The target is a PepSY domain-containing protein from Rhizobiaceae.

Target sequence: MPATRILASGAMLAALASPALADEINMTPAITKTLTAAIRANDFECPVAKMAWTKEPTARGSIFKVRCGPDDGTGDVFVFAYRVTLTPSERLIVEEWE

Starting nanobody, numbered sequentially along the chain: QVQLVESGGGLVQTGGSLRLSCAASGRTGHPYIAGWFRQAPGKEREFVSSIRVSDGRTFYANSVKGRFTISRDNAKNTVYLQMNSLKAEDTAVYYCAAAQLYLKDPRFTEFYNYWGQGTQVTVSS

The structures and the verdicts of better or poorer binding below all come from computation; no affinity was measured.

## Variant 1: alanine in place of Phe111

The first parent was the starting nanobody. Phe111 sits in CDR3, but the model could not place this parent on the target with confidence, so no contacts could be assigned to it. The change removed a large aromatic side chain. The variant was computed to be unfavorable, and the parent was kept. The variant's placement was equally uncertain, so the contacts do not explain the result.

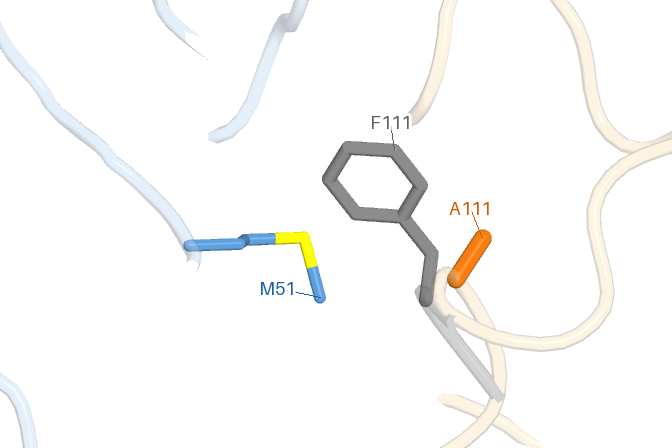
Alanine in place of Phe111, with the old binder laid onto the new pose, near the target's Met51; the old side chain is gray, the new one orange and the target's residues blue. These views use one predicted model apiece and draw its polar contacts as dashes; the text follows the consensus of the predictions, so the two can differ.

## Variant 2: alanine in place of Leu101, methionine in place of Glu110

Both residues lie in CDR3, and neither had a reliable contact in the parent. One change shortened an apolar side chain; the other exchanged an acid for a flexible, uncharged one. Together they made a poorer predicted binder, and the parent stayed. With no trustworthy placement before or after, the loss cannot be assigned to either change.

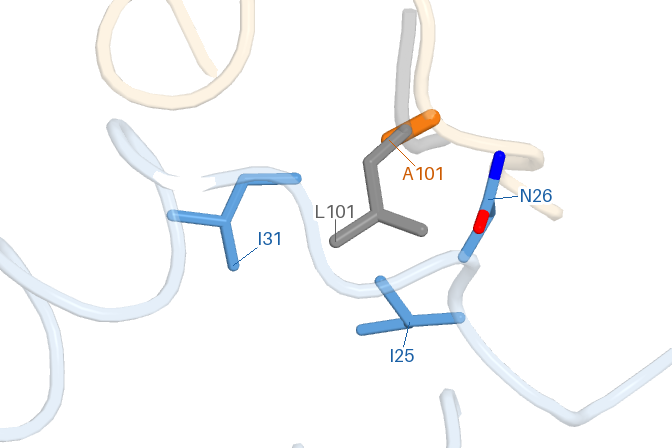
Alanine in place of Leu101, with the old binder laid onto the new pose, near the target's Ile25, Asn26 and Ile31.

## Variant 3: tryptophan in place of His30

His30 is in CDR1 and, like the rest of the parent, had no dependable contact. The change brought in a much bulkier aromatic ring. It was computed to be unfavorable and was not carried forward. The new tryptophan could not be placed reliably either, which leaves the cause open.

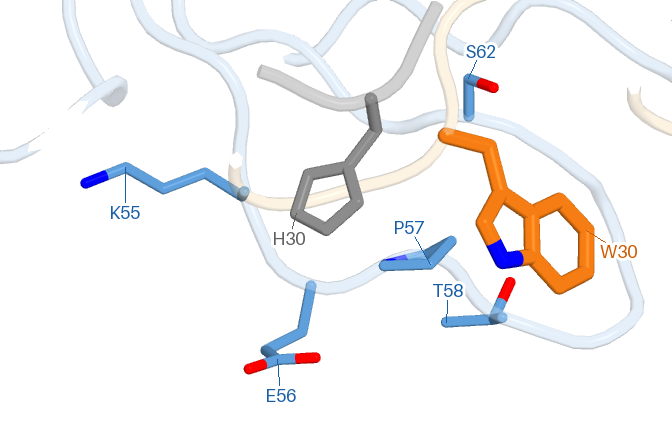
Tryptophan in place of His30, near the target's Lys55, Glu56, Pro57, Thr58 and Ser62.

## Variant 4: alanine in place of Gly29, glycine in place of Lys104

Gly29 is in CDR1 and Lys104 in CDR3; neither had an identifiable partner in the parent. This double variant was a better predicted binder and became the new parent. Ala29 now made a marginal contact with the target's Asp23, and Gly104 a similarly slight one with its Glu90. Contacts this small do not account for the gain, and the two changes were not separated.

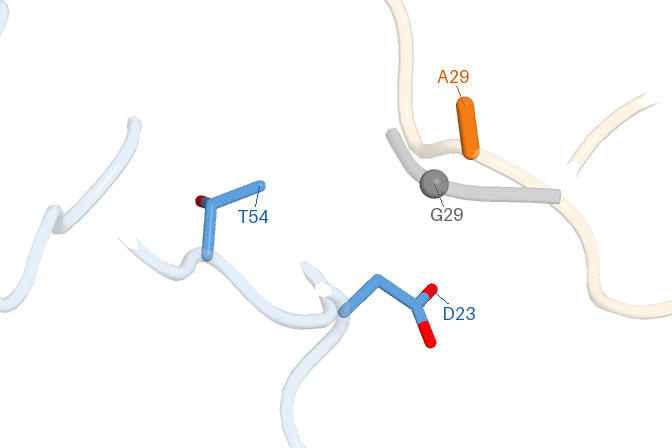
Alanine in place of Gly29, near the target's Asp23 and Thr54.

## Variant 5: glutamine in place of Asn113

In the parent, CDR3 residue Asn113 hydrogen-bonded to the target's Asn26 through its own backbone, and its side chain bonded to the backbone of the same residue. It also lay against Asn26 and Ile31. Glutamine has the same amide on a longer chain. The variant was a poorer predicted binder, so Asn113 remained. Both hydrogen bonds and the Ile31 contact survived, but packing against Asn26 was lost. Elsewhere, His30 lost Lys55 and Gln100 lost Ile25 and Thr54, while Arg27 and Thr28 gained contacts with Asp23 and Lys55. The weaker result may reflect those losses.

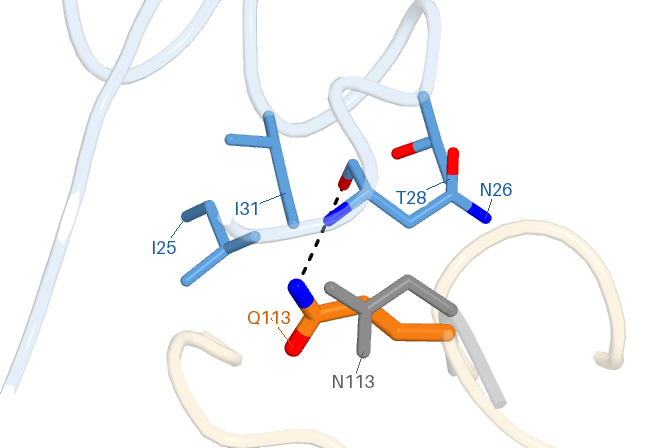
Glutamine in place of Asn113, near the target's Ile25, Asn26, Thr28 and Ile31.

## Variant 6: serine in place of His30, isoleucine in place of Ser54

The parent's His30 rested against the target's Lys55 and Glu56, and its side chain hydrogen-bonded to the backbone of Glu56. Ser54, in CDR2, had no lasting contact. The paired changes were computed to be favorable, and both were carried forward. Ser30 now bonded to Glu56 through both backbone and side chain, while Ile54 packed against the target's Ala59 and Pro88. A small hydroxyl beside an acid and an apolar side chain beside apolar neighbors are both plausible contributors, though their shares are unknown.

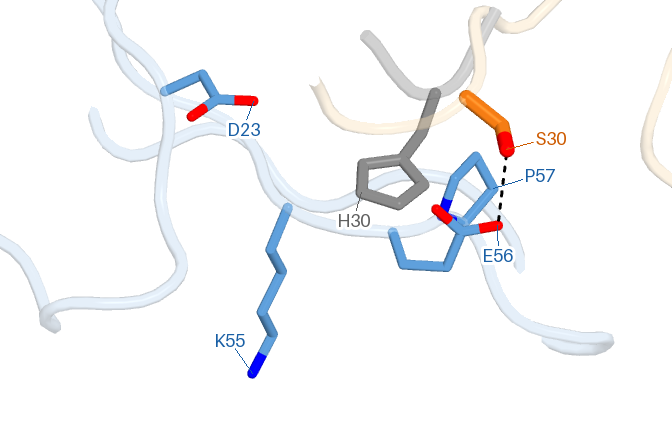
Serine in place of His30, near the target's Asp23, Lys55, Glu56 and Pro57.

## Variant 7: phenylalanine in place of Leu101, valine in place of Leu103, arginine in place of Pro106

All three changes fell in CDR3. In the parent, Leu101 packed against the target's Leu35 and Phe64, Leu103 against Glu90 and Leu92, and Pro106 had no settled partner. The triple variant was a better predicted binder and became the parent. Phe101 reached Ile31, Thr34, Leu35, Phe64 and Leu92; Val103 kept only Leu92; Arg106 formed a salt bridge with Glu90. The larger apolar surface and the new charge pairing probably helped, but the changes were not tested singly.

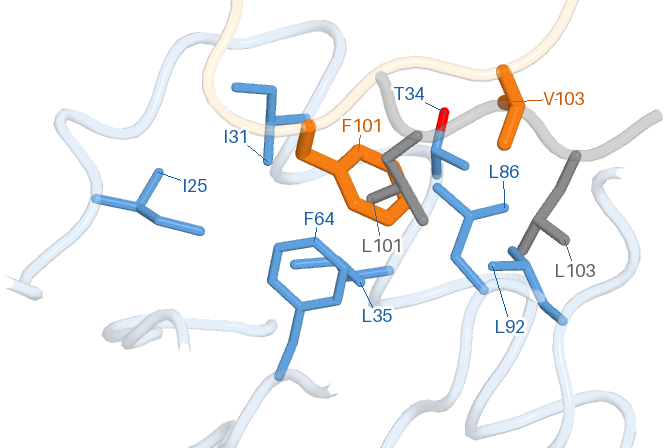
Phenylalanine in place of Leu101 and valine in place of Leu103, near the target's Ile25, Ile31, Thr34, Leu35, Phe64, Leu86 and Leu92.

## Variant 8: lysine in place of Tyr114

Tyr114, near the end of CDR3, lay against the target's Asn26. Lysine exchanged its aromatic ring for a positive charge. The prediction was essentially level with the parent, which was retained. Lys114 gave up Asn26 and formed a salt bridge with Asp23, so one interaction may simply have offset the other.

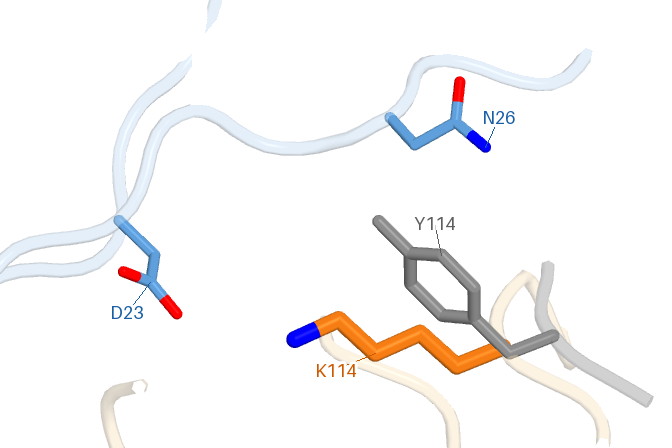
Lysine in place of Tyr114, near the target's Asp23 and Asn26.

## Variant 9: glutamate in place of Val103

Val103 packed against the target's Leu92. The change put a negative charge at this apolar contact. The variant was computed to be strongly unfavorable, and Val103 was kept. Confidence in the whole placement disappeared. The likely reason is the cost of burying a charge beside leucine.

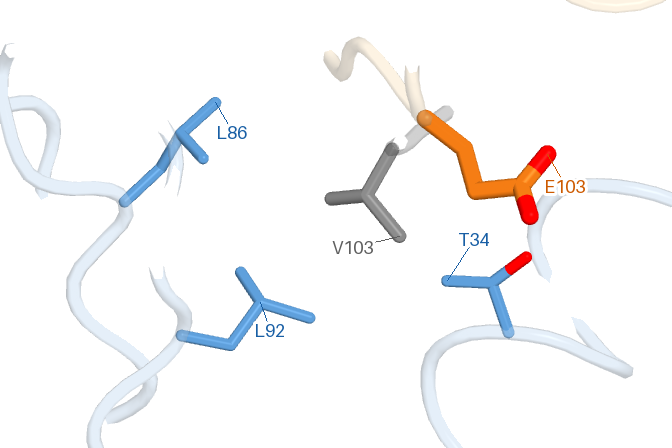
Glutamate in place of Val103, near the target's Thr34, Leu86 and Leu92.

## Variant 10: lysine in place of Arg27, serine in place of Ile54

Arg27, in CDR1, had no stable target contact in the parent, while Ile54 packed against the target's Pro57. The first change preserved positive charge; the second removed apolar bulk. Overall the variant was predicted to bind about as well as the parent, which stayed in place. Neither new residue held a steady contact. The Pro57 contact therefore seems to have contributed little on its own, unless Lys27 compensated for its loss.

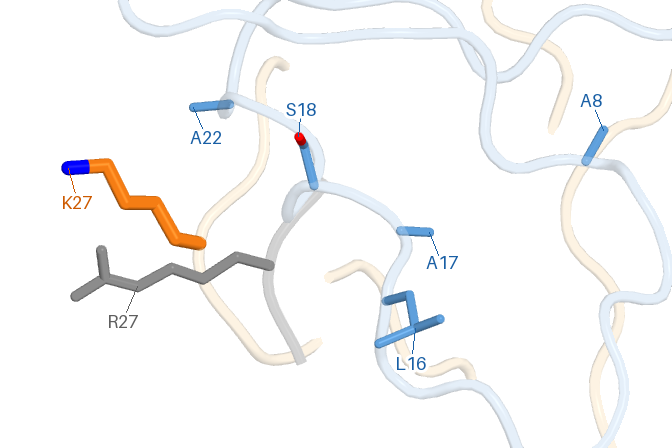
Lysine in place of Arg27, near the target's Ala8, Leu16, Ala17, Ser18 and Ala22.

## Variant 11: glutamine in place of Asn113

This change was tried again in the altered parent, where Asn113 packed against the target's Asn26 and its side chain hydrogen-bonded to that residue's backbone. This time the variant was a better predicted binder, and Gln113 was carried forward. It kept the hydrogen bond and packed against Thr28 and Ile31 instead of Asn26. Tyr32 also gained contact with Glu90, while Gln100 lost a hydrogen bond to the backbone of Asn26. The longer side chain's reach may have helped, but the contacts do not show why the same change had failed earlier.

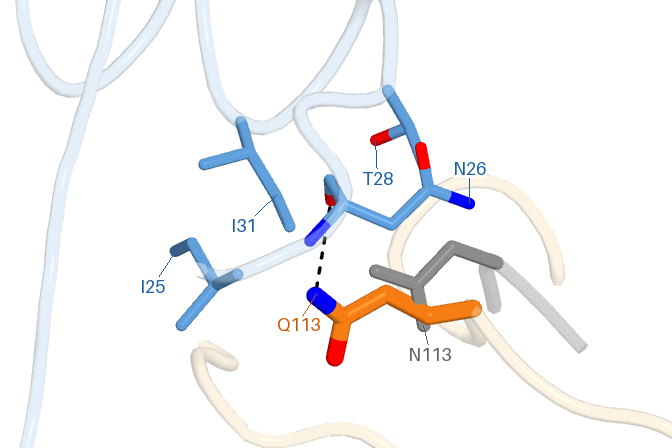
Glutamine in place of Asn113, near the target's Ile25, Asn26, Thr28 and Ile31.

## Variant 12: tyrosine in place of Phe101, leucine in place of Phe111

The parent's Phe101 packed against the target's Ile31, Thr34, Leu35, Phe64 and Leu92, and Phe111 against Ala30, Ile31 and Thr34. One change added a hydroxyl to an aromatic ring; the other replaced a ring with a branched apolar chain. The pair was a far poorer predicted binder and was dropped. No reliable placement remained, and this variant alone could not show which change did the damage.

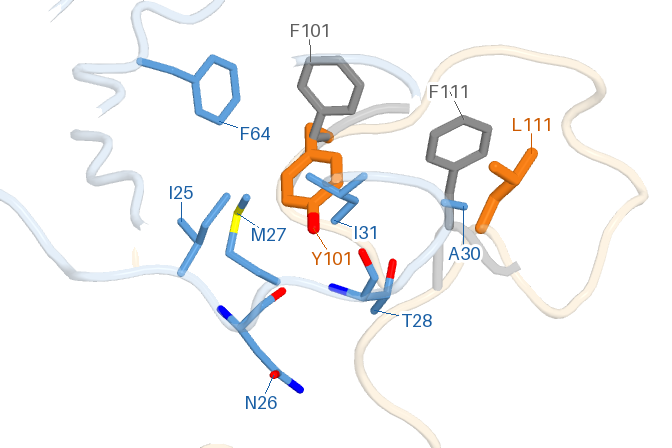
Tyrosine in place of Phe101 and leucine in place of Phe111, laid onto the earlier design's pose, near the target's Ile25, Asn26, Met27, Thr28, Ala30, Ile31 and Phe64.

## Variant 13: histidine in place of Ser30 and of Tyr102

Ser30 hydrogen-bonded to the target's Glu56 through backbone and side chain. Tyr102, in CDR3, only grazed Leu86 and Glu90. The two histidines together were computed to be strongly unfavorable, and the parent was kept. His30 retained a side-chain bond to Glu56 and packed against it, but the backbone bond was gone; His102 lost Glu90. Tyr32 also lost Glu90, Glu110 its backbone bond to Thr28, and Phe111 its contact with Ile31. These scattered losses fit the decline without identifying its source.

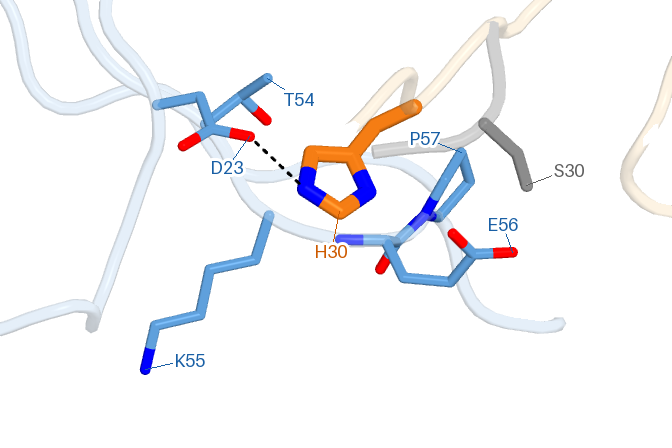
Histidine in place of Ser30, near the target's Asp23, Thr54, Lys55, Glu56 and Pro57.

## Variant 14: valine in place of Phe111

Phe111 still packed against the target's Ala30, Ile31 and Thr34. Valine stayed apolar but was much smaller. The variant was a poorer predicted binder, so Phe111 remained. Val111 had no steady contact, the binder shifted on the target, and Ser30 lost both bonds to Glu56. Valine was probably too small to fill the aromatic ring's place.

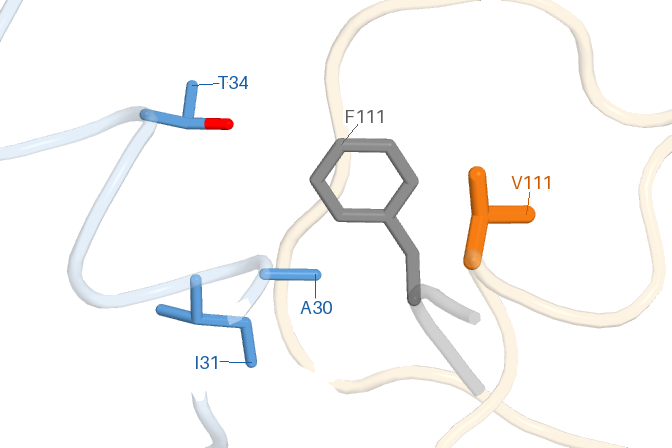
Valine in place of Phe111, near the target's Ala30, Ile31 and Thr34.

## Variant 15: tyrosine in place of Phe101

Here the change at position 101 was tested alone, against the same five target contacts listed for variant 12. It was computed to be strongly unfavorable, and Phe101 was kept. Again the placement lost all confidence. The added hydroxyl was probably poorly suited to such largely apolar surroundings.

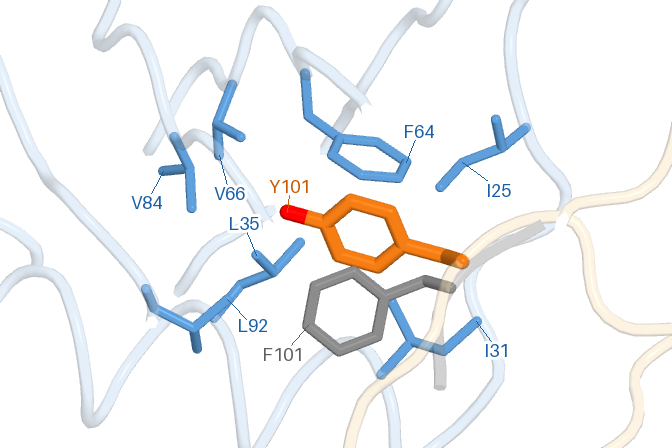
Tyrosine in place of Phe101, laid onto the earlier design's pose, near the target's Ile25, Ile31, Leu35, Phe64, Val66, Val84 and Leu92.

## Variant 16: histidine in place of Ala29, valine in place of Tyr32, tryptophan in place of Gln100

Ala29 made a backbone hydrogen bond to the target's Asp23 and packed against Lys55. Tyr32, also in CDR1, packed against Leu86 and Glu90 and hydrogen-bonded to Glu90. Gln100, in CDR3, lay against Ile25. The triple variant was a far poorer predicted binder, and none of its changes was retained. No dependable contacts were left at the three positions. Valine cannot make a side-chain hydrogen bond to Glu90, but the blame cannot be divided among the changes.

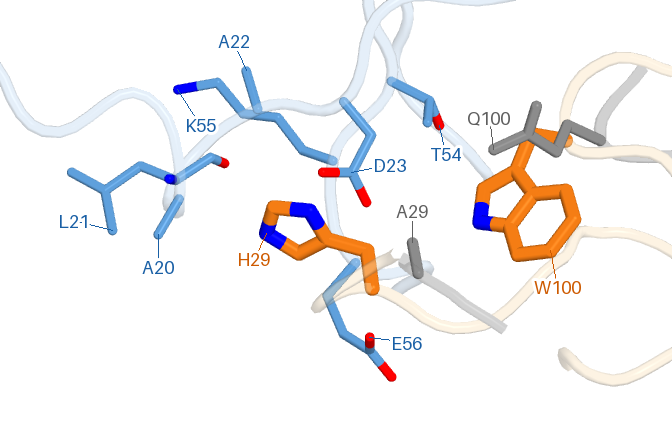
Histidine in place of Ala29 and tryptophan in place of Gln100, near the target's Ala20, Leu21, Ala22, Asp23, Thr54, Lys55 and Glu56.

## Variant 17: tryptophan in place of Tyr32

Tyr32 had the same contacts with Leu86 and Glu90 as before. Tryptophan offered a larger aromatic surface and could still hydrogen-bond. The variant was computed to be favorable and replaced its parent. Trp32 packed against the target's Gly61, Ser62, Leu86 and Thr87 and kept a hydrogen bond to Glu90, although Ile54 lost Thr58. The broader aromatic contact is the likely reason.

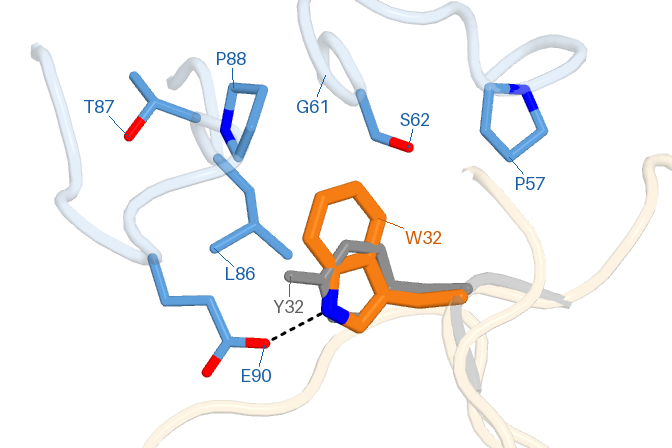
Tryptophan in place of Tyr32, near the target's Pro57, Gly61, Ser62, Leu86, Thr87, Pro88 and Glu90.

## The final design

Variant 17 was the best design overall, and it was a far better predicted binder than the starting nanobody.

Final nanobody sequence: QVQLVESGGGLVQTGGSLRLSCAASGRTASPWIAGWFRQAPGKEREFVSSIRVIDGRTFYANSVKGRFTISRDNAKNTVYLQMNSLKAEDTAVYYCAAAQFYVGDRRFTEFYQYWGQGTQVTVSS

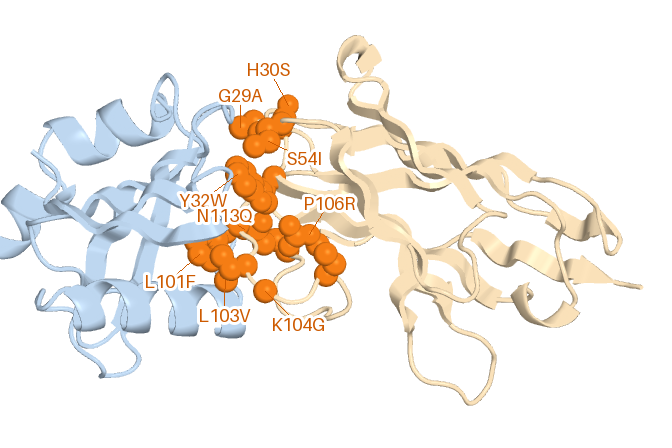
The whole final complex, with the target pale blue, the binder pale orange, and the side chains that differ from the start shown as orange spheres.

## What this target wants from a binder

The predictions favored an apolar, aromatic CDR3 core. Position 101 called for phenylalanine against Ile31, Leu35, Phe64 and Leu92; tyrosine alone was strongly disfavored there. Position 111 also favored phenylalanine, since alanine and valine each did worse. Position 103 accepted valine but not glutamate.

Around that core, polar and charged groups suited the target's edges. At position 32, an aromatic side chain that could also hydrogen-bond to Glu90 was favored, with tryptophan ahead of tyrosine. Arg106 and Arg52 both paired with Glu90 in the final model, though arginine at 106 was tested only alongside other changes. Small residues at 29 and 30 sat well near Asp23, Lys55 and Glu56, but much of that evidence also came from combined changes. Glutamine at 113 was favored only in the later parent, so its value depended on context.

Positions 54 and 114 looked more tolerant. The predictions advise against placing charge beside Leu92, adding a hydroxyl at 101, or shrinking the aromatic side chain at 111.